# Side-chain swaps in a minibinder against chorismate mutase

The target was the chorismate mutase domain of the bifunctional chorismate mutase/prephenate dehydratase from Pseudomonas aeruginosa.

Target sequence: MADQDQLKALRLRIDSLDEKLLELISERARCAQDVARVKTQTLGEGEAPVFYRPEREAWVLKHIMQLNKGPLDNEEVARLFREIMSSCLALEQPLK

Starting binder: NDDPEISEEDAKILLMVLVSPYERIKRSGLATAYNIRIVRHLKRHLRRLMRRLPADLVELKRRSRELMRAYDELERELEEEYEAERRAAA

Here is the predicted structure of the unmutated complex.
């Protein structure tokens, strides 16, 4: 009885955390779209910029790994952040 | 060569970052002009990394050369498919 109540409470907490993660990822994605808009205005007409900056991404990953206190190790945290950055960068491409 | 030498830690991270787009583009298989530009852009960055690697980082130099060859092949594959799609559409 009490073990099932604890499991239910943990599931609800995880669901709430997943909703917050979605909100943060969505806000980051909107920022990436804003970056693309600003860069397009700066570069002028007719050129689609390449927004990928490997040195900047390496800096971000190093920074996040230095802040990481677990329980996920640095390899897993780096993998997760690379996926987020790659997905947001895809929004900076021209539409099909 | 005016580029400053890179630490082993920073080089490992930068190489890890440069590997990720290869896998994404290879898996998708989309031969778009944008993806070809991305591959060319990444090759420029990888070339710069290779110039910055200290001579004693033999394994990282080997891995960087392997990645460059993979990107050369991917660029050729994308360009061939892109041209084939253009000819089919004409």
């Amino acid at each position: 009885m009490a073990d099932q109540d604890q499991l239910k409470a943990l599931r609800l907490r995880i669901d709430s955390l997943d909703e917050k993660l979605l909100e943060l990822i969505s806000e980051r994605a909107r920022c990436a779209q804003d970056v693309a808009r600003v860069k397009t205005q700066t570069l002028g007409e007719g050129e689609a910029p390449v927004f990928y900056r490997p040195e900047r991404e390496a800096w971000v990953l190093k920074h996040i790994m230095q802040l990481n206190k677990g329980p996920l190790d640095n390899e897993e945290v780096a993998r997760l952040f690379r996926e987020i950055m790659s997905s947001c960068l895809a929004l900076e491409q021209p539409l099909k | 060569n005016d580029d400053p030498e890179i630490s082993e830690e920073d080089a490992k991270i930068l190489l890890m970052v440069l590997v990720s787009p290869y896998e994404r583009i290879k898996r998708s298989g989309l031969a778009t002009a944008y993806n070809i530009r991305i591959v060319r852009h990444l090759k420029r960055h990888l070339r710069r990394l290779m110039r910055r690697l200290p001579a004693d980082l033999v394994e990282l130099k080997r891995r960087s050369r392997e990645l460059m060859r993979a990107y050369d092949e991917l660029e050729r594959e994308l360009e061939e498919e892109y041209e084939a799609e253009r000819r089919a559409a004409a």

All structures and binding outcomes described here were computed, and none was measured.

## R24H and I25V

Binder R24 hydrogen-bonded to target S86, while I25 had no consistent partner. With both swapped, the mutant scored level with the starting design and was set aside. It could not be placed reliably on the target, so contacts offered no explanation.

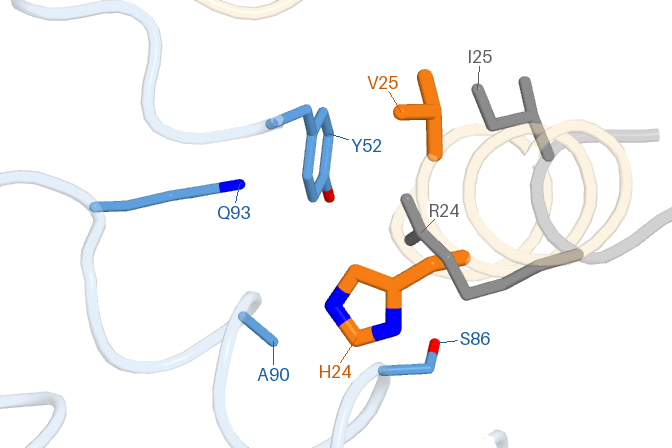
R24H and I25V with target Y52, S86, A90 and Q93, showing old side chains in gray, new ones in orange and target residues in blue. Throughout, dashed lines are the polar contacts of just the one model drawn; the text follows the consensus of the predictions, so the two can differ.

## L30G and R37A

Binder loop residue L30 made no lasting contact, and R37 in helix 2 only grazed target A48 and V50. The mutant scored slightly above the start, and both swaps were kept. Neither new residue engaged the target appreciably, but binder L14, S20 and P21 gained contacts while V17 lost a backbone hydrogen bond. The smaller residues may have let helix 1 settle differently.

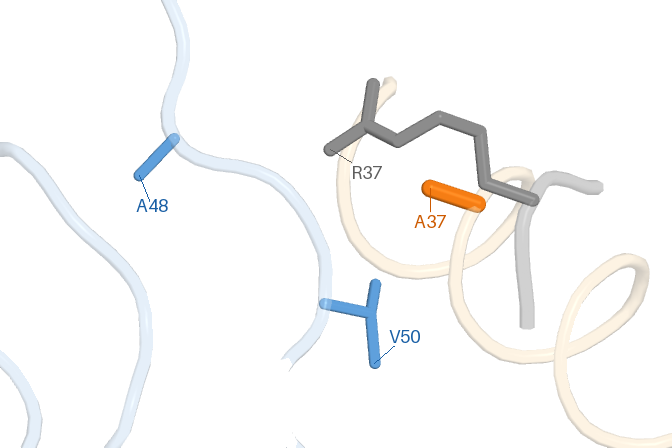
R37A with target A48 and V50.

## Y34W and H41V

In binder helix 2, Y34 lay against target E92, Q93 and P94, and H41 against V50 and Y52; they also hydrogen-bonded to the backbones of target L89 and Y52, respectively. The result was a tie with the best design so far, which stayed in place. Both new residues preserved the packing without those bonds, and W34 reached target V50, perhaps compensating.

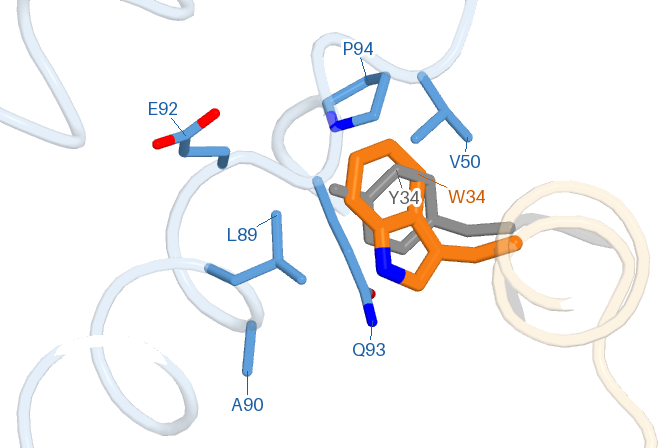
Y34W with target V50, L89, E92, Q93 and P94.

## Y34S and I38Y

Binder Y34 was swapped again, now alongside I38, which rested on target V50 and L89. This pair scored below the best design so far and was dropped. Its binding position was uncertain; lost aromatic packing at 34 or crowding at 38 could have been responsible.

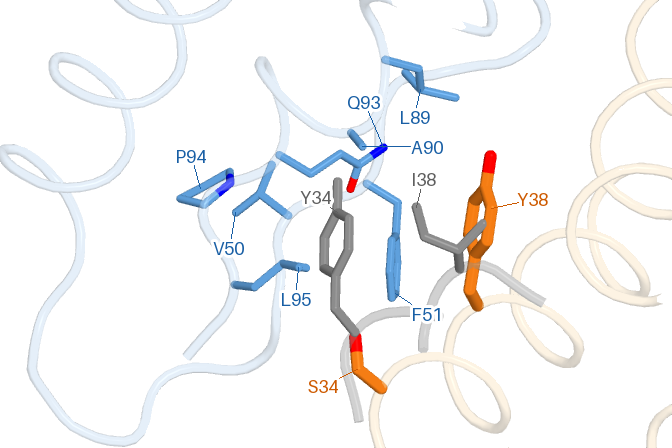
Y34S and I38Y with target V50, F51, L89, Q93 and P94.

## P21K and G29N

P21 in binder helix 1 touched target L89, whereas loop residue G29 had no regular partner. Scoring above the best design so far, this mutant replaced it. K21 lay against target Y52, formed a salt bridge with E57 and hydrogen-bonded to S86; N29 remained unengaged. New polar contacts and removal of a helical proline plausibly helped, although neither swap was tested alone.

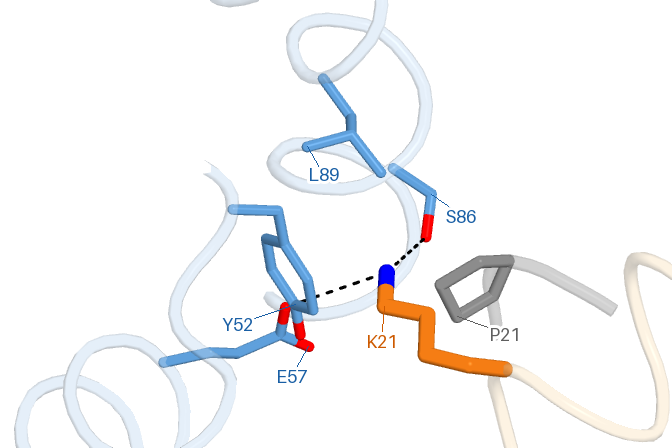
P21K with target Y52, E57, S86 and L89.

## S20D and I38V

Binder S20 brushed target R82, and I38 sat against V50. The swaps made no appreciable difference and were not kept. V38 still reached target V50, but D20 brought a negative charge near target E57, and binder K21 lost its polar contacts. Gains by binder R24 and Y34 may have offset this.

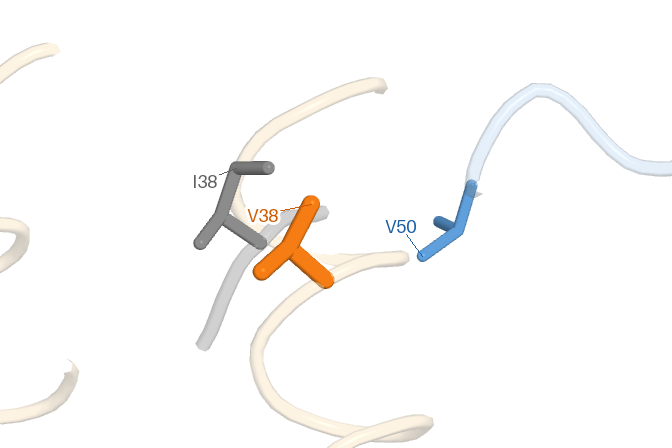
I38V with target V50.

## D10M and Y34T

D10 in binder helix 1 formed a salt bridge with target K62, and Y34 touched Q93. The mutant scored on a par with the best design so far and was left behind. M10 lay against target A58 and K62, suggesting that nonpolar contact could stand in for the charge pair. T34 merely skimmed target A48.

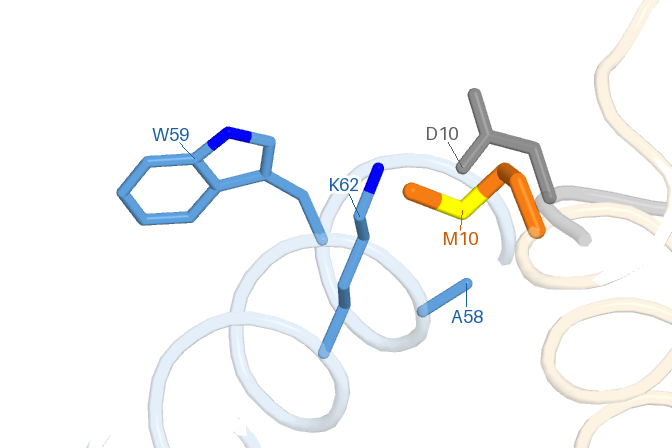
D10M with target A58, W59 and K62.

## E9W and K21R

Binder E9 scarcely reached target K62, while K21 engaged Y52, E57 and S86. Scoring neither above nor below the best design so far, the mutant was passed over. W9 leaned on target K62, and R21 retained only the Y52 contact. The lysine's polar bonds thus seemed replaceable, perhaps because binder R24 now bonded to target S86.

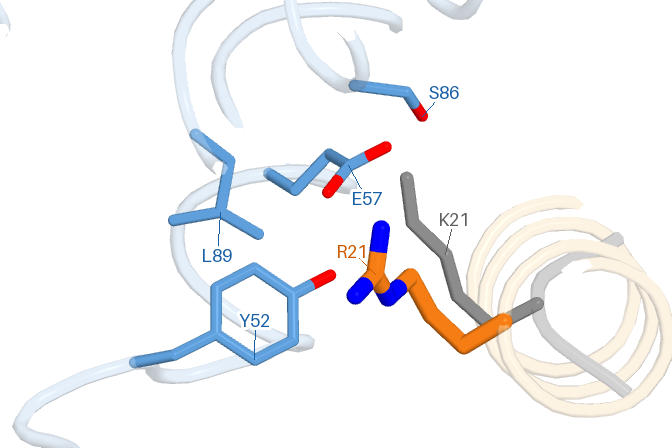
K21R with target Y52, E57, S86 and L89.

## K21A and R24H

The same binder lysine was swapped together with R24, which paired with target E83 and touched S86. The mutant scored below the best design so far and was discarded. A21 still touched target Y52, and H24 touched S86, but both salt bridges and the lysine's hydrogen bond were gone. Losing polar contacts at both positions probably cost more than gains elsewhere repaid.

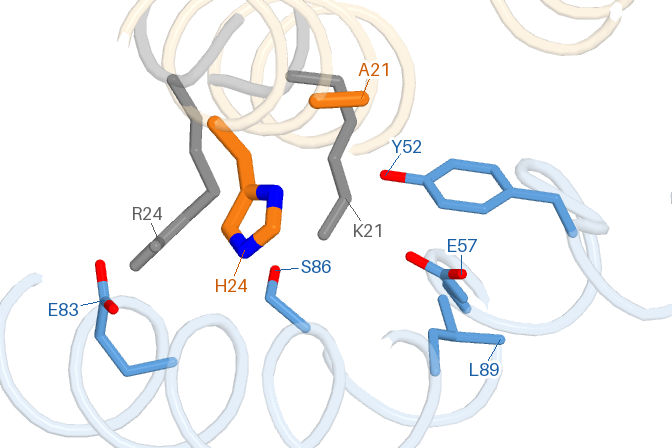
K21A and R24H with target Y52, E57, E83 and S86.

## K21N and H41Y

Here the swap of binder K21, the partner of target E57, accompanied one at H41, which touched target V50 and bonded to the Y52 backbone. The mutant scored about even with the best design so far and was not adopted. N21 hydrogen-bonded to target E57, while Y41 bonded to the F51 backbone and lay against F51 and P54. One set of contacts had apparently been traded for a comparable one.

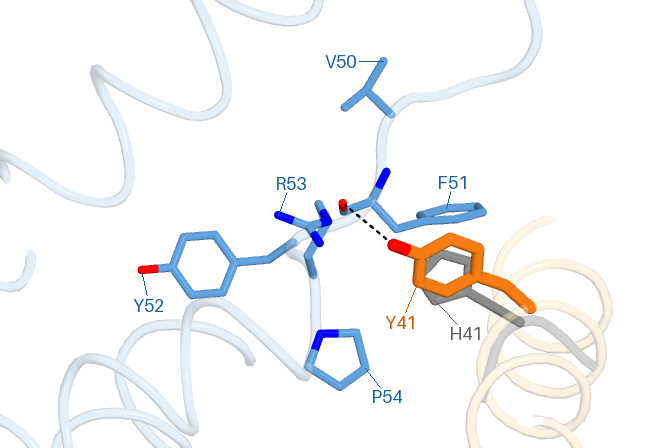
H41Y with target V50, F51, Y52 and P54.

## E9Q and A37Y

Binder E9 and A37 made only glancing contact with target K62 and V50, respectively. Together the swaps scored below the best design so far, and neither was retained. Q9 stayed marginal, while Y37 met target A48 and bonded to the P49 backbone. However, binder M16 and R24 lost their packing against target R82 and S86, so the bulky ring may have shifted the binder at the expense of helix 1.

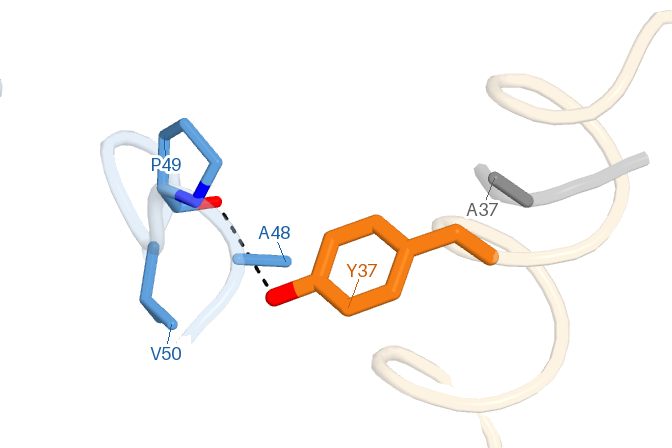
A37Y with target A48, P49 and V50.

## M16E, V17N and Y34Q

In binder helix 1, M16 rested on target R82 and V17 nestled among P54, E57 and A58; in helix 2, Y34 touched target Q93. The mutant scored far below the best design so far and was rejected. No dependable binding position emerged. Since position 34 had tolerated threonine, the likelier cause was placing polar groups, which are costly to bury, on the nonpolar face of helix 1.

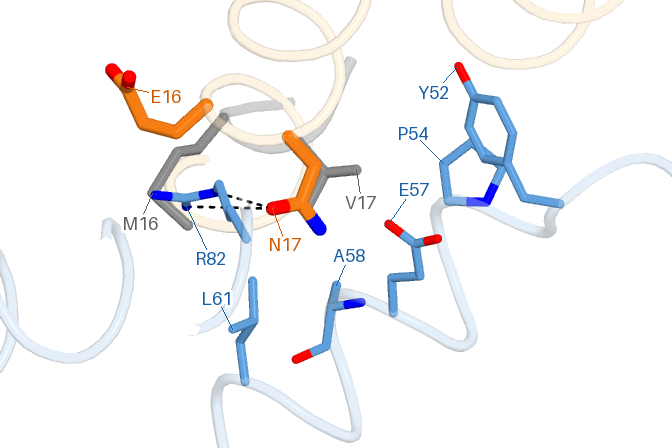
V17N and M16E with target P54, E57, A58 and R82.

## K21N, A37K and I38V

Binder K21 contacted target Y52, E57 and S86, while A37 grazed target V50 and I38 rested against it. This combination scored above the best design so far, and all three swaps were kept. N21 hydrogen-bonded to target E57, and both N21 and V38 lay against Y52. K37 formed a salt bridge with target E47, bonded to the A48 backbone and touched V50.

K21N and I38V had each appeared in a tied mutant, making K37 a plausible contributor, though it was never isolated. The original arginine had hardly engaged this target loop, so positive charge alone seemed insufficient.

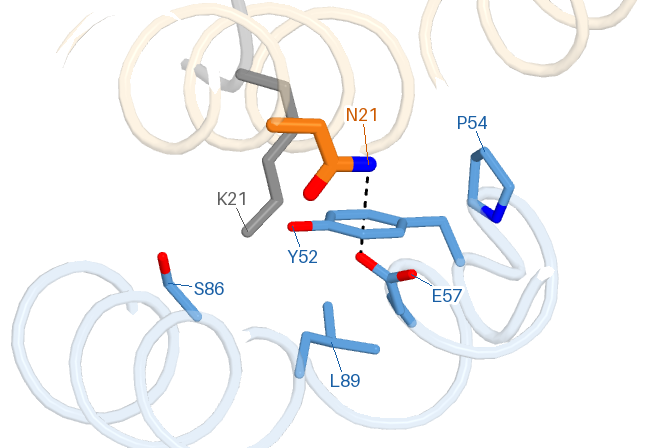
K21N with target Y52, E57 and S86.

## I13E and L42W

Binder I13 fitted among target A58, L61, K62 and M65, and L42 in helix 2 covered target Y52 and P54. The pair scored far below the best design so far and was abandoned. Its placement was unreliable, but a charge in a largely nonpolar patch, an oversized ring, or both could have disrupted the interface.

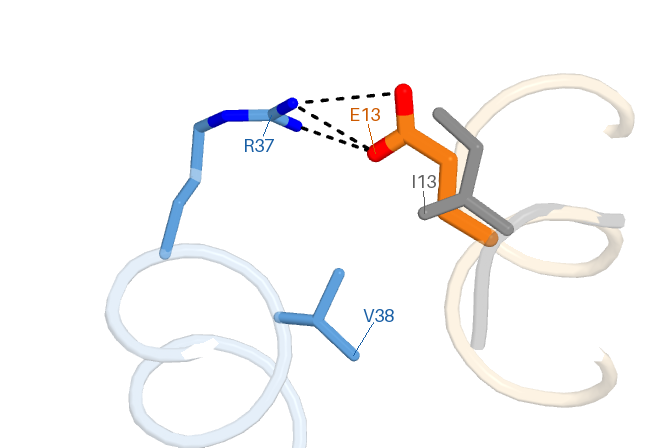
I13E, with the old binder laid onto the new pose, beside the target's R37 and V38.

## The final design and what the target favored

The best design overall came from the K21N, A37K and I38V mutant: NDDPEISEEDAKILLMVLVSNYERIKRSNGATAYNIKVVRHLKRHLRRLMRRLPADLVELKRRSRELMRAYDELERELEEEYEAERRAAA

It differed from the start by P21N, G29N, L30G, R37K and I38V and scored far above it, with an interface predicted at moderate confidence.

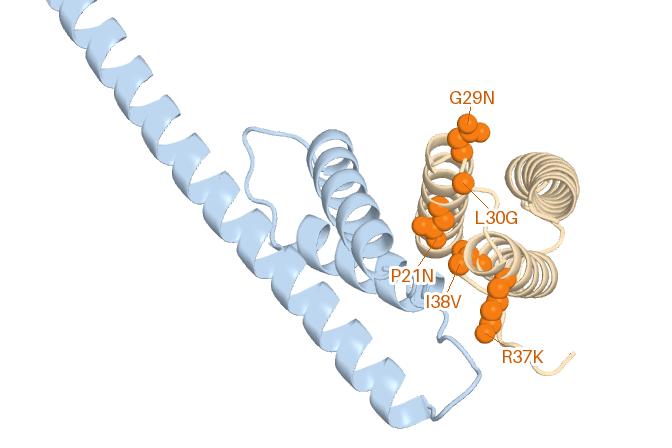
The final complex, with the target pale blue, the binder pale orange and side chains that differ from the start as orange spheres.

The predictions favored a nonpolar binder core: I13, L14, V17 and L18 against the target helix from P54 to M65, M16 against target A78 and R82, and I25, V38 and L42 around target Y52. Around this core they favored matched polar groups, namely a side chain at binder position 21 able to donate a hydrogen bond to target E57, arginine at 24 near target S86, and lysine at 37 reaching target E47. Binder positions 10 and 41 accepted either polar or nonpolar residues.

The changes to avoid, each judged only in combination, were acidic or polar residues at binder positions 13, 16 and 17, bulky aromatics at 37, 38 and 42, and simultaneous loss of the polar contacts at 21 and 24.